# Minibinder variants against a bacterial DUF4402 domain-containing protein

Target, a bacterial DUF4402 domain-containing protein: MMSASNLVLVQTAVLQPQAFVTIAVDTAYVASQQGQNISHGVYMMDNQVSNGSTNEGQMELSTVVPVGSLIGFNTVPINPGSGDTVIITGFTVSQGSVFGSQGYPQQQPPIGTEPVGAYWIGQAMNVGHQTYQIQIKVTVGQLRPISYYVNWDPFITAK

Starting binder: DREEVEISQDRYVPILRFTLTSADGNFTVHAVAFVQLDEDGRIANALLFVLTEGGFVQITLSGLVPQGRDLQDVIDEVDRILRGFLDEAKRRQ

The predicted pose of the binder on its target:
Amino acid sequence: MMSASNLVLVQTAVLQPQAFVTIAVDTAYVASQQGQNISHGVYMMDNQVSNGSTNEGQMELSTVVPVGSLIGFNTVPINPGSGDTVIITGFTVSQGSVFGSQGYPQQQPPIGTEPVGAYWIGQAMNVGHQTYQIQIKVTVGQLRPISYYVNWDPFITAK
Amino acid sequence: DREEVEISQDRYVPILRFTLTSADGNFTVHAVAFVQLDEDGRIANALLFVLTEGGFVQITLSGLVPQGRDLQDVIDEVDRILRGFLDEAKRRQ
């Protein structure tokens, strides 16, 4: 008999973003590689599959949103009992201008009990296709924490 | 181009990706289910992320798997949970 345990509900009352990207990170794997050459252990997903998003659950999610959409980004350790933390430290535009200068993602107050940096909002200001880079800081351990930086390049399309 | 290193490095494997829309079309649930593998490649746990407007729910499914029934049992439990979310959404409408 299977049972659900450790139910984590992140229910936001934030009315602005209807598009939401969740970034789950295997912090133990990142630490085992000392943050180097990370090509696994990052899992992205969104609520925009009906608009055409692909690569759900993969590292390089391809999000599709209507132009004008606010897009929330939230990071979480994939094992919530670990005591580890994951925050976004920045976004870099690789190719394209979907966010543009006016919609570049900005750090927000955290949702619930998450650390500062775990929630960001951007806006799809322009129609088009864009590669963007996310950098995260993964902190492993509570008493003697060690941090690692990871970046990778997912995709966004605005129609 | 095939490397046999990826099994030992990727401890969470996405197994299912869903979009479920309520019968009246007013509520949509997007979800991704993962299995967590141990060092021997056996299923140790499963995780379900349910994504709604403005947030997500993460559910850990424990006690999953004797061998021989493991993946279908995960799928069946995930389906039951997701149908519960649709039913709850209807009650709140």

All structures and binding effects described here come from computational prediction, not from measurement.

Design 1. Phe34Leu + Thr60Asp binding outlook: likely strongly positive against the starting binder, the first reference. On binder strand 3, Phe34 contacts target Tyr43, Met45 and Gly57, whereas Leu34 meets Tyr43 and Ile78. On strand 5, Asp60 loses threonine's backbone pairing with target Ser5 and only grazes Pro80. The binder shifts, and its Val13 and Ile15 replace its Tyr12 against target Tyr43. This new seating may explain the gain, though neither mutation is tested alone. Both carry forward into the new reference.

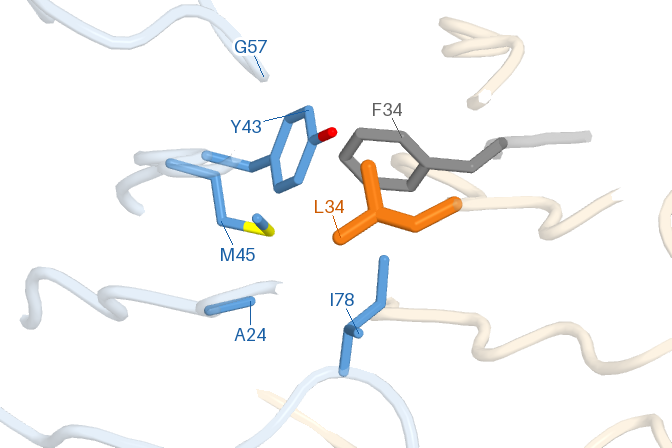
Phe34Leu beside target Tyr43, Met45, Gly57 and Ile78, with the old side chain gray, the new one orange and target residues blue. Each close-up shows one of several predicted models, with close polar atoms joined by dashes; the description keeps to bonds found in a majority of the models.

Design 2. With Leu47Trp + Thr52Leu, the binder is predicted to bind much more loosely than the reference. Both sit on strand 4. Leu47 rests against target Ile78 and Pro80, while Trp47 contacts Ile78 and Asn79 and hydrogen-bonds to the Ile78 backbone. Position 52 keeps its backbone bond to target Asn47. Binder Gln36 and Asn45 lose touch with target Ile78 and Asn79, respectively, so the bulky indole may displace useful neighbors.

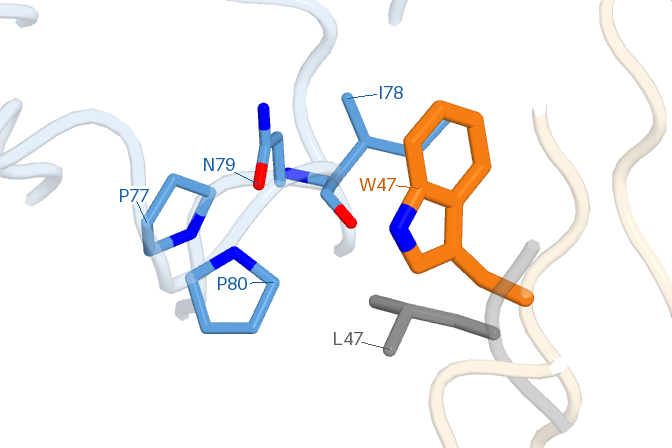
Leu47Trp beside target Pro77, Ile78, Asn79 and Pro80.

Design 3. When it comes to Asp10Tyr, predicted binding gets much worse. Asp10, on binder strand 1, hydrogen-bonds to target His40, Tyr43 and the Gly41 backbone. Tyrosine leans on His40 but makes none of these bonds. The site appears to suit a short carboxylate that can accept several hydrogen bonds at once, a role the larger ring does not fill.

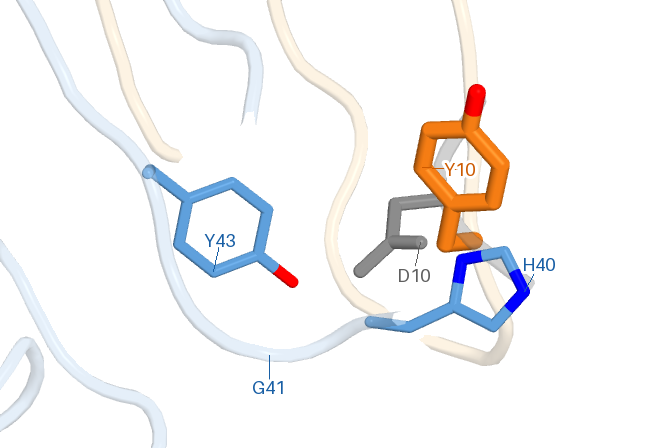
Asp10Tyr beside target His40, Gly41 and Tyr43.

Design 4. The computed binding call for Asp10Ala + Thr52Gln is a large loss. Ala10 still touches target Tyr43, but a methyl group cannot replace aspartate's hydrogen bonds. Gln52 preserves the backbone bond to target Asn47, although binder Leu51 loses contact with that residue. The missing carboxylate is a likely cause, as in design 3, but Gln52 may contribute.

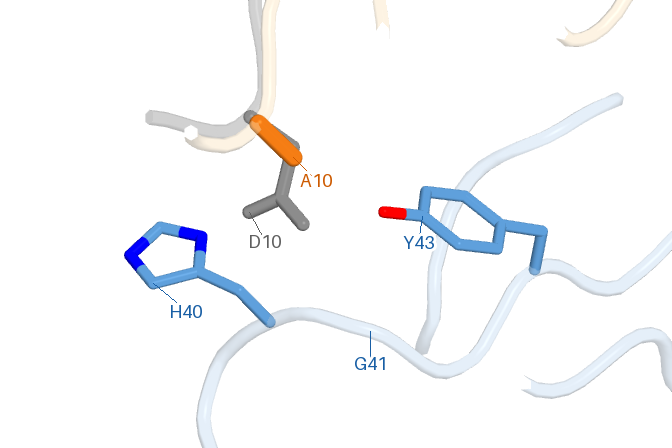
Asp10Ala with target His40, Gly41 and Tyr43.

Design 5. Looking at Ile15His, the predicted binding verdict is strongly unfavorable. Ile15, on binder strand 2, lies against target Tyr43 and Gly57. Histidine adds a hydrogen bond to the Gly57 backbone but gives up Tyr43, and binder Asp10 loses its bonds to target His40 and Gly41. The new polar contact seems a poor trade for nonpolar packing that may also keep Asp10 in position.

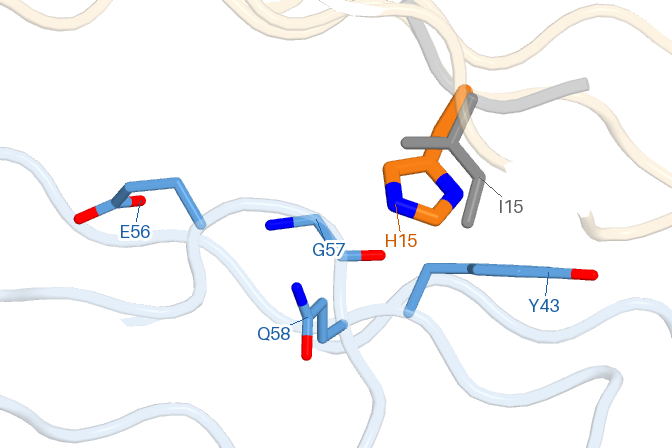
Ile15His near target Tyr43, Glu56, Gly57 and Gln58.

Design 6. Given His30Trp + Gln36Ala, modelled binding drops sharply. Both lie on binder strand 3. Trp30 contacts target Val49 as histidine does, gaining no new partner, while Ala36 loses glutamine's contact with target Ile78. Binder Asn45, Leu47 and Leu51 also part from target Asn79, Ile78 and Asn47, respectively. A looser fit around the target's Ile78 loop is a plausible cause, but the two mutations' effects cannot be separated.

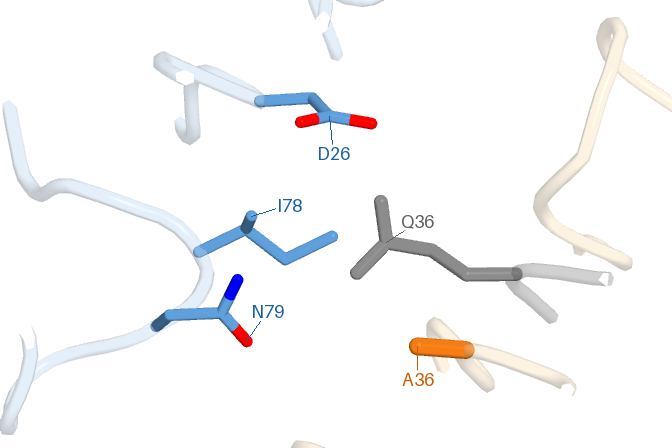
Gln36Ala near target Asp26, Ile78 and Asn79.

Design 7. Phe56Ile binding outlook: likely positive. In the reference, Phe56 on binder strand 5 touches target Thr22 and Asn74. Isoleucine instead settles against target Phe20, Val21, Met45 and Asp46. The smaller, branched side chain appears to fit this largely nonpolar patch of strands better than a flat ring. Ile56 carries forward into the new reference.

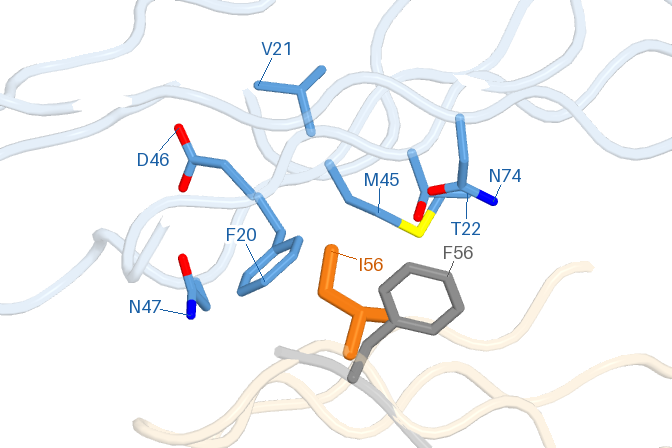
Phe56Ile among target Phe20, Val21, Thr22, Met45, Asp46 and Asn74.

Design 8. With Val13Leu + Gly68Phe, the binder is predicted to bind more tightly. On strand 2, Val13 contacts target Tyr43 and Ile78, while Leu13 keeps only Tyr43. Binder loop position 68 has no lasting target contact as either residue. Elsewhere, binder Gln36 and Asn45 gain hydrogen bonds to target Asn79, and binder Arg17 loses its bond to the target Glu56 backbone. The mutated residues' own contacts do not explain the gain, which may be indirect. Both mutations join the reference.

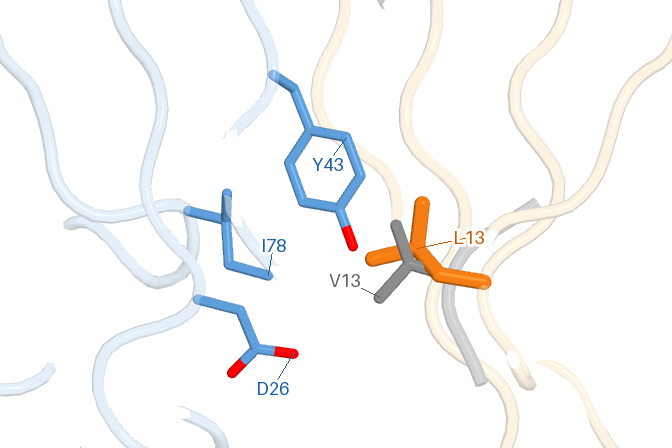
Val13Leu beside target Asp26, Tyr43 and Ile78.

Design 9. When it comes to Leu13Val + Arg17Lys, predicted binding stays about where it is. On binder strand 2, valine keeps leucine's contact with target Tyr43, while Lys17 only brushes target Glu56, against which arginine rests. The bonds from binder Gln36 and Asn45 to target Asn79 disappear at no evident cost. This casts doubt on those bonds, and on Leu13 itself, as the source of the gain in design 8. The reference is unchanged.

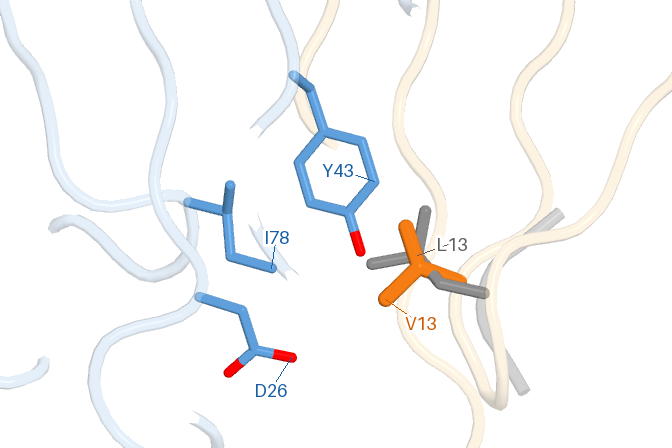
Leu13Val beside target Asp26, Tyr43 and Ile78.

Design 10. The computed binding call for Val32Lys + Ile56Tyr is a large loss. In the reference, Val32 on binder strand 3 contacts target Met45, Glu56 and Gly57, and binder Ile56 also lies against Met45 and the surrounding patch. The variant cannot be placed reliably on the target, so its contacts are unknown. Burying a charge beside Met45, crowding the patch with a ring, or both could be responsible.

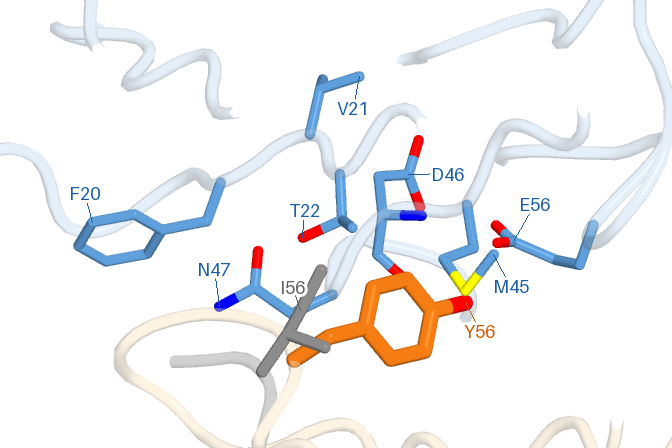
Ile56Tyr, overlaid on the reference pose, near target Phe20, Val21, Thr22, Met45 and Asp46.

Design 11. Looking at Asp10Gly + Ile15Leu, the predicted binding verdict is unfavorable. Gly10 loses all of aspartate's bonds to target His40, Gly41 and Tyr43, and Leu15 keeps target Gly57 but not Tyr43. Binder Ser8 also loses its bond to target Gln58, and binder Arg11 leaves target Tyr29 and His40. Binder Arg17 regains its bond to the target Glu56 backbone, apparently too little to compensate. Both mutations remove contact with target Tyr43, so either may contribute.

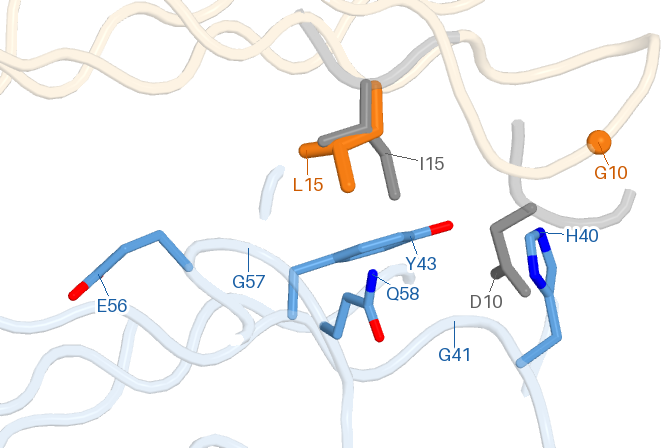
Asp10Gly + Ile15Leu with target His40, Gly41, Tyr43, Gly57 and Gln58.

Design 12. Given Ser8Glu + Leu13Val, modelled binding stays roughly level. On binder strand 1, Glu8 hydrogen-bonds to target Gln58 as serine does and adds some packing against it. Val13 retains target Tyr43. Binder Arg17 gains a bond to the target Glu56 backbone, while binder Gln36 loses one to target Asn79. Both mutated positions keep their partners, which may be why little changes. Neither mutation carries forward.

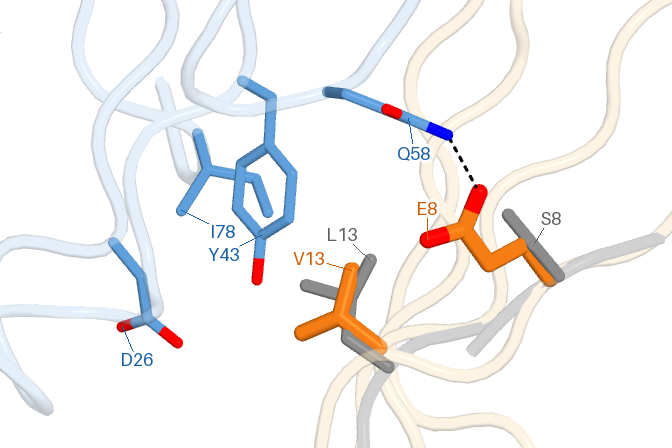
Ser8Glu + Leu13Val with target Asp26, Tyr43, Gln58 and Ile78.

Design 13. Asp60Asn binding outlook: likely neutral. On binder strand 5, aspartate and asparagine alike only skim target Pro80. The mutation removes a charge while keeping a similar shape, so the charge seems unimportant at this fringe of the interface. The reference keeps Asp60.

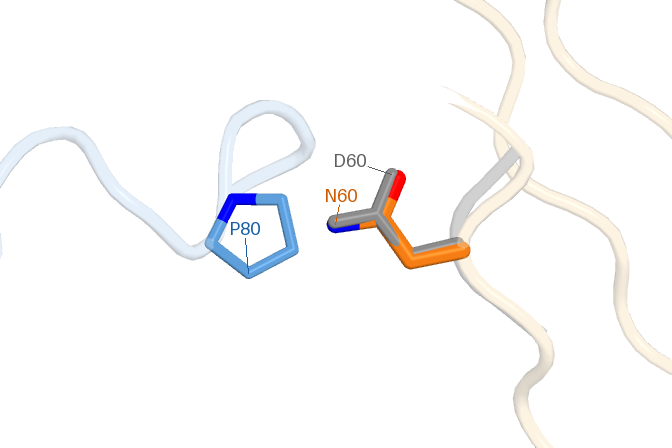
Asp60Asn near target Pro80.

Design 14. With Asp10Leu + Leu47Phe, the binder is predicted to bind more loosely. Leu10 has no polar side-chain atoms and loses aspartate's hold on target His40, Gly41 and Tyr43. Phe47 extends leucine's contact with target Ile78 to Asn79 and Pro80, but binder Gln36 stops resting against Ile78, as in design 2. Binder Arg11 and Val32 also lose target Tyr29 and Gly57, respectively. Losing Asp10 could account for the result, leaving the effect of Phe47 uncertain.

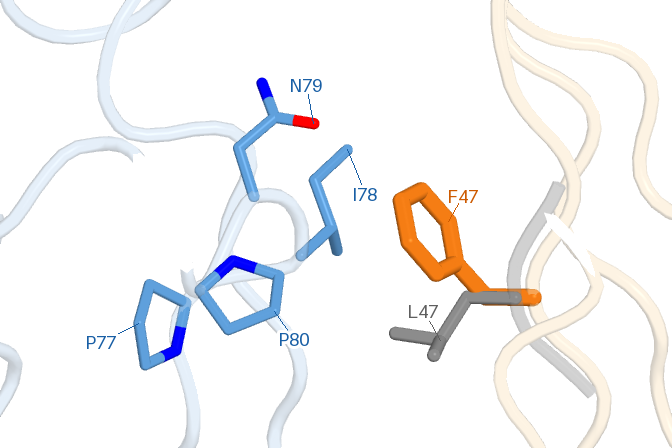
Leu47Phe beside target Pro77, Ile78, Asn79 and Pro80.

Design 15. When it comes to Ile56Phe, predicted binding gets worse. This time phenylalanine reaches the same target residues as isoleucine: Phe20, Val21, Thr22, Met45 and Asp46. The only contact lost is between binder Val32 and target Gly57, so the contacts explain little. The result agrees with design 7 and suggests that side-chain shape matters here even when the partners are the same.

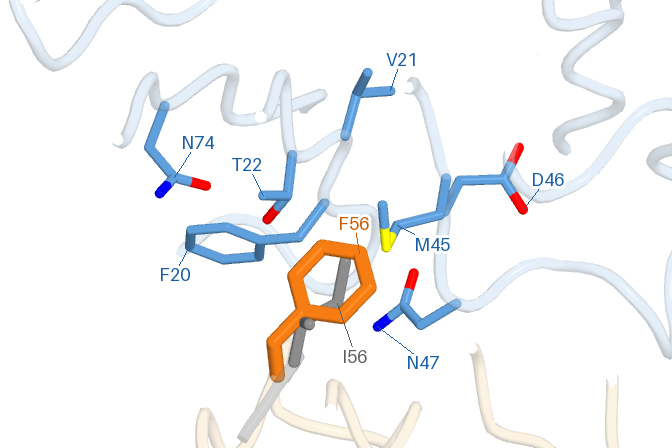
Ile56Phe among target Phe20, Val21, Thr22, Met45 and Asp46.

Design 16. The computed binding call for His30Ile + Leu51Tyr is a large loss. Ile30 keeps histidine's contact with target Val49. On binder strand 4, Tyr51 retains leucine's contacts with target Met45, Asp46, Asn47 and Glu56, adding Val49 and a hydrogen bond to Glu56. However, binder Val32 loses target Glu56 and Gly57, and binder Ser8 loses its bond to target Gln58. The larger ring may wedge neighboring surfaces apart, though the loss of His30 could also matter.

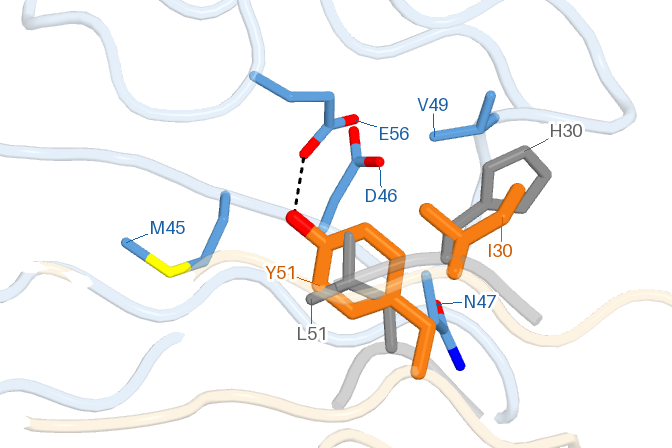
His30Ile + Leu51Tyr with target Met45, Asp46, Asn47, Val49 and Glu56.

The best of the series is design 8, which carries Val13Leu + Phe34Leu + Phe56Ile + Thr60Asp + Gly68Phe. Its interface is modelled with confidence, and its predicted binding is far better than that of the starting binder.

Final binder: DREEVEISQDRYLPILRFTLTSADGNFTVHAVALVQLDEDGRIANALLFVLTEGGIVQIDLSGLVPQFRDLQDVIDEVDRILRGFLDEAKRRQ

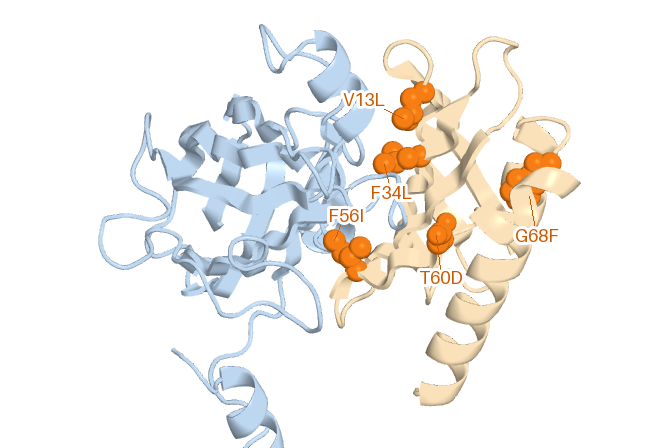
The whole final complex, with the target pale blue, the binder pale orange and side chains that differ from the start as orange spheres.

Against this target, the predictions favor a sheet of moderately sized nonpolar side chains with a polar anchor. That anchor is binder Asp10, whose carboxylate bonds to target His40, Gly41 and Tyr43. Single mutations also support binder Ile15 against target Tyr43 and Gly57, and binder Ile56 on the patch around target Phe20 and Met45.

The rest of the nonpolar face is less directly tested. Binder Val32, Phe49 and Leu51 surround target Met45, binder Leu34 meets target Tyr43, and binder Leu47 joins the polar Gln36 at target Ile78. The binder appears to tolerate serine or glutamate at position 8, valine or leucine at 13, arginine or lysine at 17, and aspartate or asparagine at 60.

The predictions disfavor replacing binder Asp10, or placing histidine at 15 or an aromatic ring at 56. Paired mutations also suggest caution with lysine at 32, large rings at 47 and 51, and replacements for His30, Gln36 or Thr52. An added hydrogen bond or contact is no assurance of better predicted binding when neighboring residues lose theirs.